# Designing a minibinder against an SRPBCC family protein

The target was an SRPBCC family protein from Bacteroidota.

Target sequence: MTIISREIEINASKEDVWKAIAKFGDICHGSPGVLKSHVTSKQQEGVGATRHCDFAQMGASAEERITAWEEGESLSIEVYEFKKLPGIKTMVADFSVRTDNEKTILRADLSYNMKNSLFDMMNFLMMKQMNTKNWNAVLAGHKKYIETGERVVETTLLELDKVITLK

Starting binder sequence: SDEEEEIAIFMLKYSAEQLIEEVKELKEEGNSEEAKEVVEEFERHIEALKEEGEFGGNEEEIIMYFEQVLQKLKELL

Predicted structure:
Amino acid sequence: MTIISREIEINASKEDVWKAIAKFGDICHGSPGVLKSHVTSKQQEGVGATRHCDFAQMGASAEERITAWEEGESLSIEVYEFKKLPGIKTMVADFSVRTDNEKTILRADLSYNMKNSLFDMMNFLMMKQMNTKNWNAVLAGHKKYIETGERVVETTLLELDKVITLK
Amino acid sequence: SDEEEEIAIFMLKYSAEQLIEEVKELKEEGNSEEAKEVVEEFERHIEALKEEGEFGGNEEEIIMYFEQVLQKLKELL
Repeated sequence: MTIISREIEINASKEDVWKAIAKFGDICHGSPGVLKSHVTSKQQEGVGATRHCDFAQMGASAEERITAWEEGESLSIEVYEFKKLPGIKTMVADFSVRTDNEKTILRADLSYNMKNSLFDMMNFLMMKQMNTKNWNAVLAGHKKYIETGERVVETTLLELDKVITLK
Repeated sequence: SDEEEEIAIFMLKYSAEQLIEEVKELKEEGNSEEAKEVVEEFERHIEALKEEGEFGGNEEEIIMYFEQVLQKLKELL
């Protein structure tokens, strides 16, 4: 299992950061690698809500479901279908918001397994590096979006140096 | 699927040059322990491929390719 854990300080209230990540269809506004996203279920939020994401690279897309929800605190997302993203067996994203010394911290964890040893080699040689870069951009992109209201795109200047690697 | 495995093999041939360059850069920067760790991890992935044995019918060819890359990497250390 590969795990990529990042956090960033966001100059907004915990409630406002939570509201941004809780808007399930709006992931593209803070994620420069996501071109478009929308909710695909009748339920917009909470456990069982689903979304579709179109990625900027390779014409790739994913179908995602909320599997855990703690109001104002955290949510978990399982990716249950991929297109044009080879070799991933399981993928989960976890988002959480906390206050630390009067500062709001957004944390995001990406966890995934590859289908077999060939795809494990592909992950070692290239996919982990690409996913790490993309995950850093998710954190810095949400900081930009939440603090300024600007929807981020691939060319948006981001504070990547403010992203903290967790071990 | 066989299609996913074909894509992975194609991409892996591209990425081997990047691994060779990464190890060269680590050695040039004086990071010889990190260079060694990267090469050892690559070797462990080759051993995992050999143990699993079946991934779309090209097992022997791709393993031979990676062993050639491993030999080049060991020469850089």

All structures and mutation effects described here were computed with a predictive model, not measured.

## Candidate 1: Ala8Val, Ile9Val and Leu19Glu

With Ala8Val, Ile9Val and Leu19Glu in helix 1, the binder came out behind the starting design in the prediction, and the mutations were dropped. Val8 kept target Phe119 but exchanged Leu118 for Met122, and Val9 lost a faint contact with Leu118. Glu19 still met target Leu125, placing a charge against a nonpolar side chain. Binder Glu4 and Glu5 also lost target Phe119, and Glu4 its salt bridge to Lys115. No single mutation could be blamed.

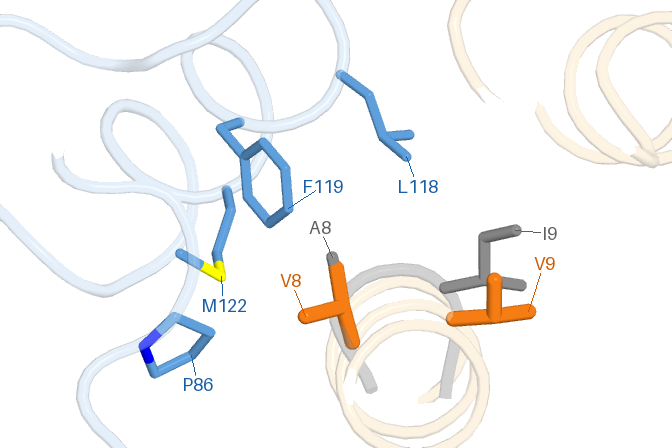
Ala8Val and Ile9Val near target Pro86, Leu118, Phe119 and Met122, with old side chains gray, new ones orange and target residues blue. In every panel, a dashed line is a polar contact in that particular model; the text follows the consensus of the predictions, so the two can differ.

## Candidate 2: Leu49Gln

Leu49Gln, in helix 2, made the modelled interface deteriorate sharply, so the starting design remained the current lead. Like leucine, glutamine lay against target Ser117 and Leu118, but burying its polar amide beside Leu118 probably carried a cost in shedding water. Helix 1 also lost contacts with target Lys115, Leu118 and Phe119.

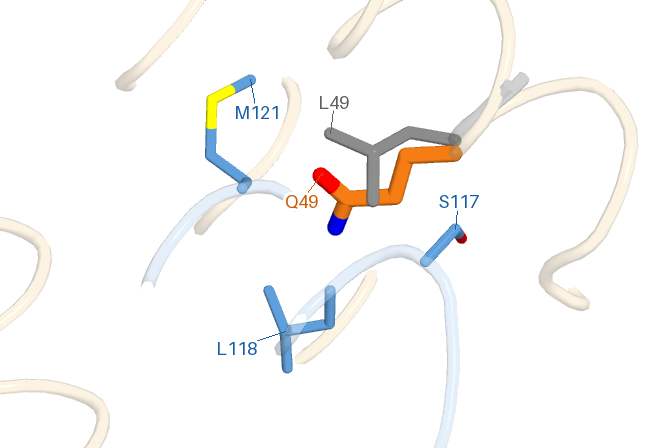
Leu49Gln beside target Ser117, Leu118 and Met121.

## Candidate 3: Phe66Met

Phe66Met, in helix 3, came out about level with the current lead and was not kept. Methionine preserved the ring's contact with target Met121. Binder Leu49 gained Met121, while Glu5 lost target Leu118 and Leu12 lost target Leu125. An aromatic ring seemed dispensable at this position.

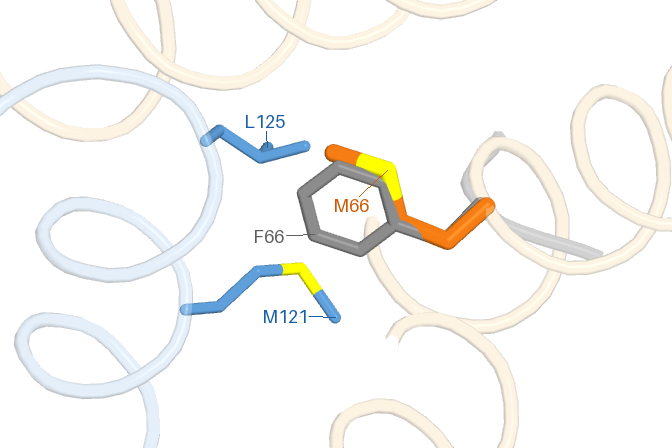
Phe66Met with target Met121 and Leu125.

## Candidate 4: Ile9Val

Ile9Val alone was computed to be roughly neutral, and the current lead stood. Isoleucine had only grazed target Leu118 from helix 1, whereas valine rested against it, without evident benefit. This suggested that candidate 1 had suffered from its other mutations or from their combination.

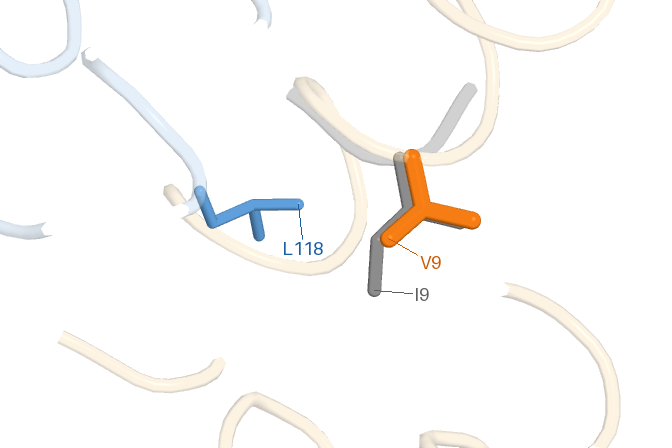
Ile9Val next to target Leu118.

## Candidate 5: Phe42Ala, Ala48Arg and Leu49Phe

Together, Phe42Ala, Ala48Arg and Leu49Phe in helix 2 made the design far less likely to bind, by the model, and were discarded. Binder Phe42 had spanned target Met121, Phe124 and Leu125, but alanine reached only Phe124. Phe49 added Met121 to its contacts with target Ser117 and Leu118, while position 48 still only skimmed Ser117. Binder Phe66 shifted from target Met121 to Leu125. Removing the ring at 42 plausibly left a hydrophobic gap, although that effect was not isolated.

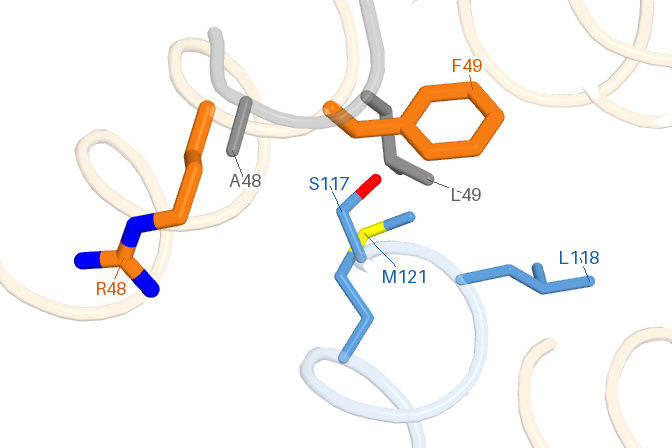
Leu49Phe and Ala48Arg near target Ser117, Leu118 and Met121.

## Candidate 6: Glu22Leu, Val38Ala and His45Tyr

The candidate carrying Glu22Leu, Val38Ala and His45Tyr fell far behind the current lead in the prediction and was set aside. Position 22, in helix 1, had no stable target contact before or after. In helix 2, position 38 stayed at the fringe of target Phe124, and Tyr45 met Asp120, Met121 and Phe124 just as histidine had. The contacts did not explain the large loss.

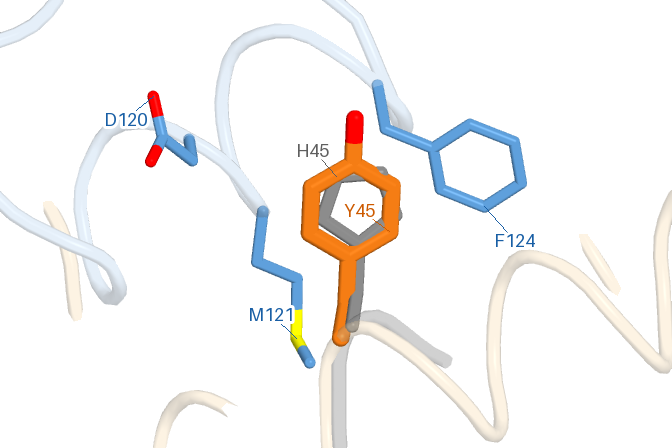
His45Tyr with target Asp120, Met121 and Phe124.

## Candidate 7: Glu4Ala

Glu4Ala, near the start of helix 1, left the prediction essentially unchanged and was not adopted. Glutamate had lain against target Pro86 and Phe119 and formed a salt bridge with Lys115. Alanine kept none of these, and binder Glu5 and Ala8 lost Phe119 too. This edge apparently contributed little, perhaps because water competes well for exposed charges.

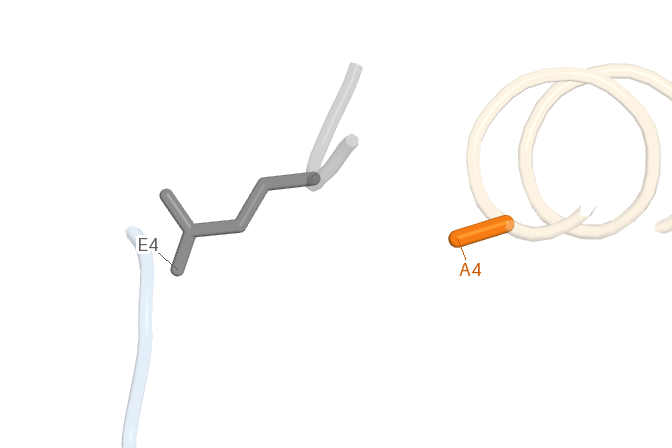
Glu4Ala, with the old binder overlaid on the new pose and no target residue near enough to draw.

## Candidate 8: Ser15Leu

With Ser15Leu in helix 1, the modelled interface improved, and this candidate became the current lead. Leucine met the same target residues as serine, Leu125 and Met126. Both are nonpolar, so a larger hydrocarbon side chain probably covered them better than a small one bearing a hydroxyl. Binder Leu12 and Phe42 gave up their contacts with Leu125, consistent with Leu15 taking over that surface.

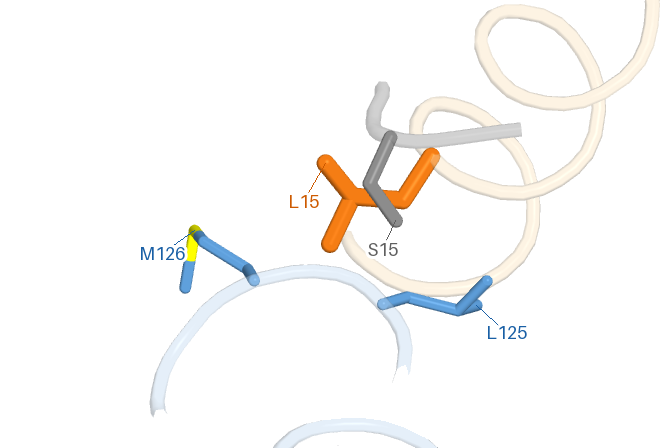
Ser15Leu beside target Leu125 and Met126.

## Candidate 9: Ile9Val

Ile9Val, now in the Leu15 background, came out about even with the current lead and was left out. Both side chains contacted target Leu118. Each is hydrophobic and branched at the beta carbon, and isoleucine's extra carbon appeared to add little.

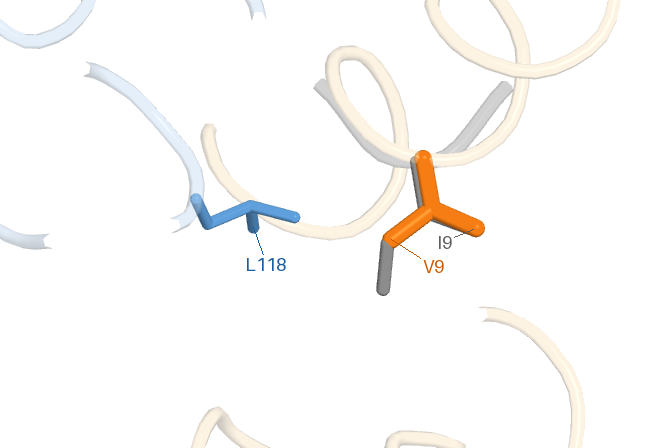
Ile9Val and target Leu118.

## Candidate 10: Phe42Val

Phe42Val, in helix 2, was computed to be unfavorable, so phenylalanine stayed. The ring had rested on target Met121 and Phe124, while valine only just reached Phe124. Binder Leu49 picked up Met121, but this did not make up the difference. As a single mutation, it supported the inference that position 42 needed a large side chain to fill the space against this hydrophobic patch.

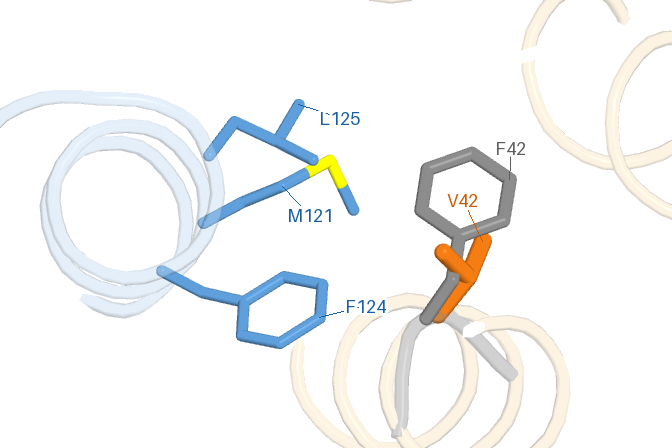
Phe42Val with target Met121, Phe124 and Leu125.

## Candidate 11: Leu49Met

Leu49Met left the design about as likely to bind as the current lead, by the model, and was not retained. Methionine kept target Ser117 and Leu118 and extended to Met121. Glutamine is similar in length yet had fared much worse, so nonpolar character seemed to matter more than reach at this helix 2 position.

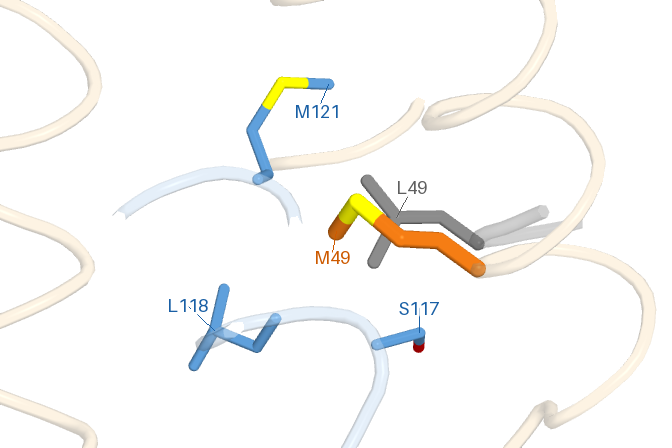
Leu49Met near target Ser117, Leu118 and Met121.

## Candidate 12: Leu12Gly, Leu49Met and Glu51Ala

The combination of Leu12Gly, Leu49Met and Glu51Ala came out ahead in the prediction and became the current lead. In helix 1, Leu12 had contacted target Leu118, Met121 and Met122, whereas glycine merely brushed Met122 and Leu125. In helix 2, Met49 again added target Met121, and position 51 had no lasting target contact in either form. Binder Ala8 gained target Met122, Phe42 regained Leu125, and Leu19 lost it.

Since Leu49Met alone had been neutral, the gain seemed to require at least one of the other mutations. Glycine usually destabilizes helices, but removing bulk may have let neighboring residues settle against the target.

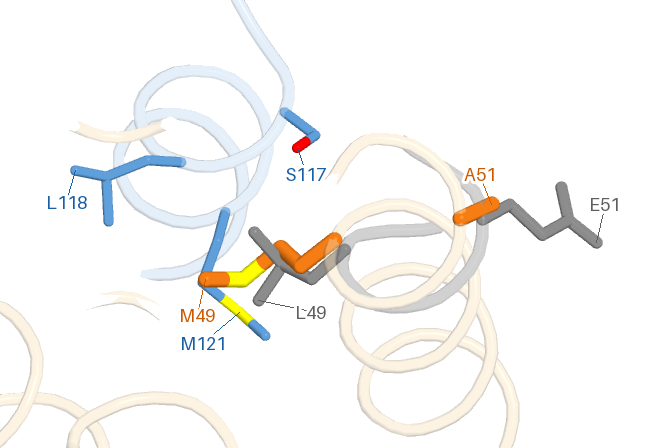
Leu49Met and Glu51Ala with target Ser117, Leu118 and Met121.

## Candidate 13: Glu4Phe, Ile46Leu and Phe66Leu

After Glu4Phe, Ile46Leu and Phe66Leu, one in each helix, the modelled interface deteriorated, and none was kept. Phe4 retained target Pro86 and reached Lys84 but could not form the salt bridge to Lys115. Position 46 remained marginal to target Met121, and Leu66 only grazed Met121 where phenylalanine had sat against it. Binder Ala8 also lost target Leu118 and Met122. Looser coverage of these nonpolar residues was a plausible cause, though no mutation could be singled out.

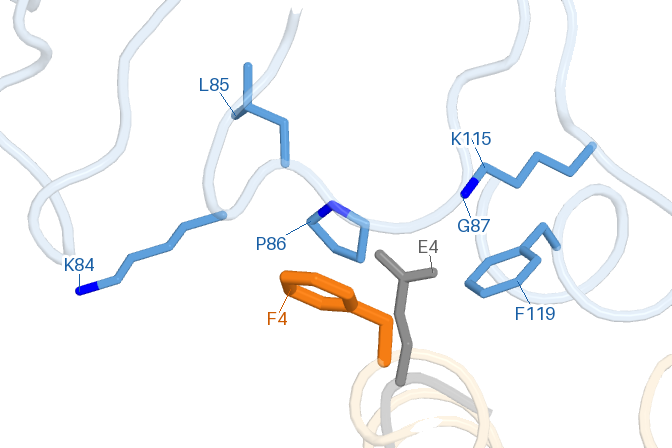
Glu4Phe near target Lys84, Pro86, Lys115 and Phe119.

## Candidate 14: Gly12Ile, Ala16Met and Phe42Ile

Gly12Ile, Ala16Met and Phe42Ile were jointly computed to be unfavorable, leaving the current lead in place. In helix 1, Ile12 reached target Leu118, Met121, Met122 and Leu125, while Met16, like alanine, hardly met Leu125. Ile42 kept the ring's partners, target Met121, Phe124 and Leu125. Elsewhere, binder Ala8 lost target Met122, Glu52 lost Asn116 and Phe66 lost Met121. Renewed bulk at 12 may have displaced other residues, or isoleucine may have filled position 42 less well.

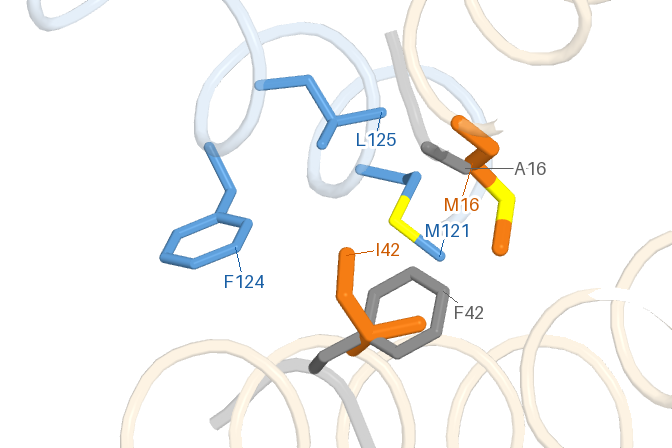
Phe42Ile and Ala16Met beside target Met121, Phe124 and Leu125.

## Candidate 15: Glu4Trp

Glu4Trp made no appreciable difference to the prediction and was not carried forward. Tryptophan kept target Pro86 and traded the Lys115 salt bridge for contacts with Met58 and Lys84. With both alanine and tryptophan tolerated, position 4 looked permissive, which made Glu4Phe a less likely cause of the loss in candidate 13.

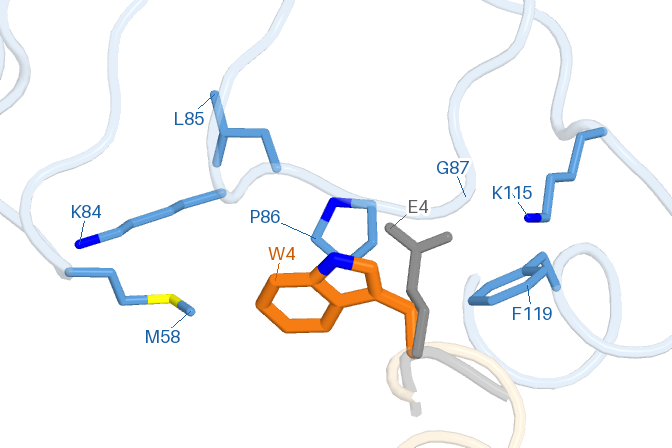
Glu4Trp near target Met58, Lys84, Pro86 and Lys115.

## The final design

Candidate 12 was the best overall. It carried Leu12Gly, Ser15Leu, Leu49Met and Glu51Ala, and came out ahead of the starting design with a confidently predicted interface.

Final binder sequence: SDEEEEIAIFMGKYLAEQLIEEVKELKEEGNSEEAKEVVEEFERHIEAMKAEGEFGGNEEEIIMYFEQVLQKLKELL

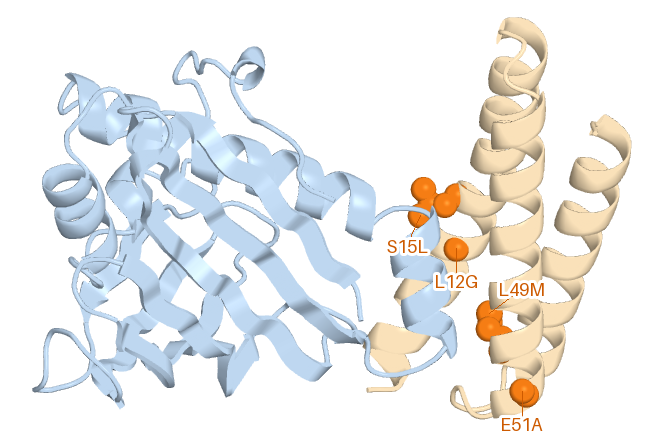
The final complex, with the target pale blue, the binder pale orange and side chains that differ from the start as orange spheres.

## What this target wanted from a binder

The predictions favored nonpolar coverage of the target helix from Ser117 to Leu125, along with neighboring Met126. The clearest preferences in the binder were leucine over serine at 15, phenylalanine over valine at 42, and leucine or methionine at 49. Glycine at 12 and alanine at 51 were favored only as part of a combination.

Binder Glu5, Ala8, Ile9 and Phe55 also surrounded target Leu118, while Glu41 and His45 met Phe124, Phe66 met Met121, and Glu52 hydrogen-bonded to Ser117. Their individual importance was not established. Valine was tolerated at 9 and methionine at 66, and the salt bridge at 4 appeared optional.

The changes to avoid, by the model, were polar glutamine at 49 and a smaller side chain at 42. Extra contacts alone did not ensure a better prediction, whereas changing the chemistry facing the same target residues could shift it in either direction.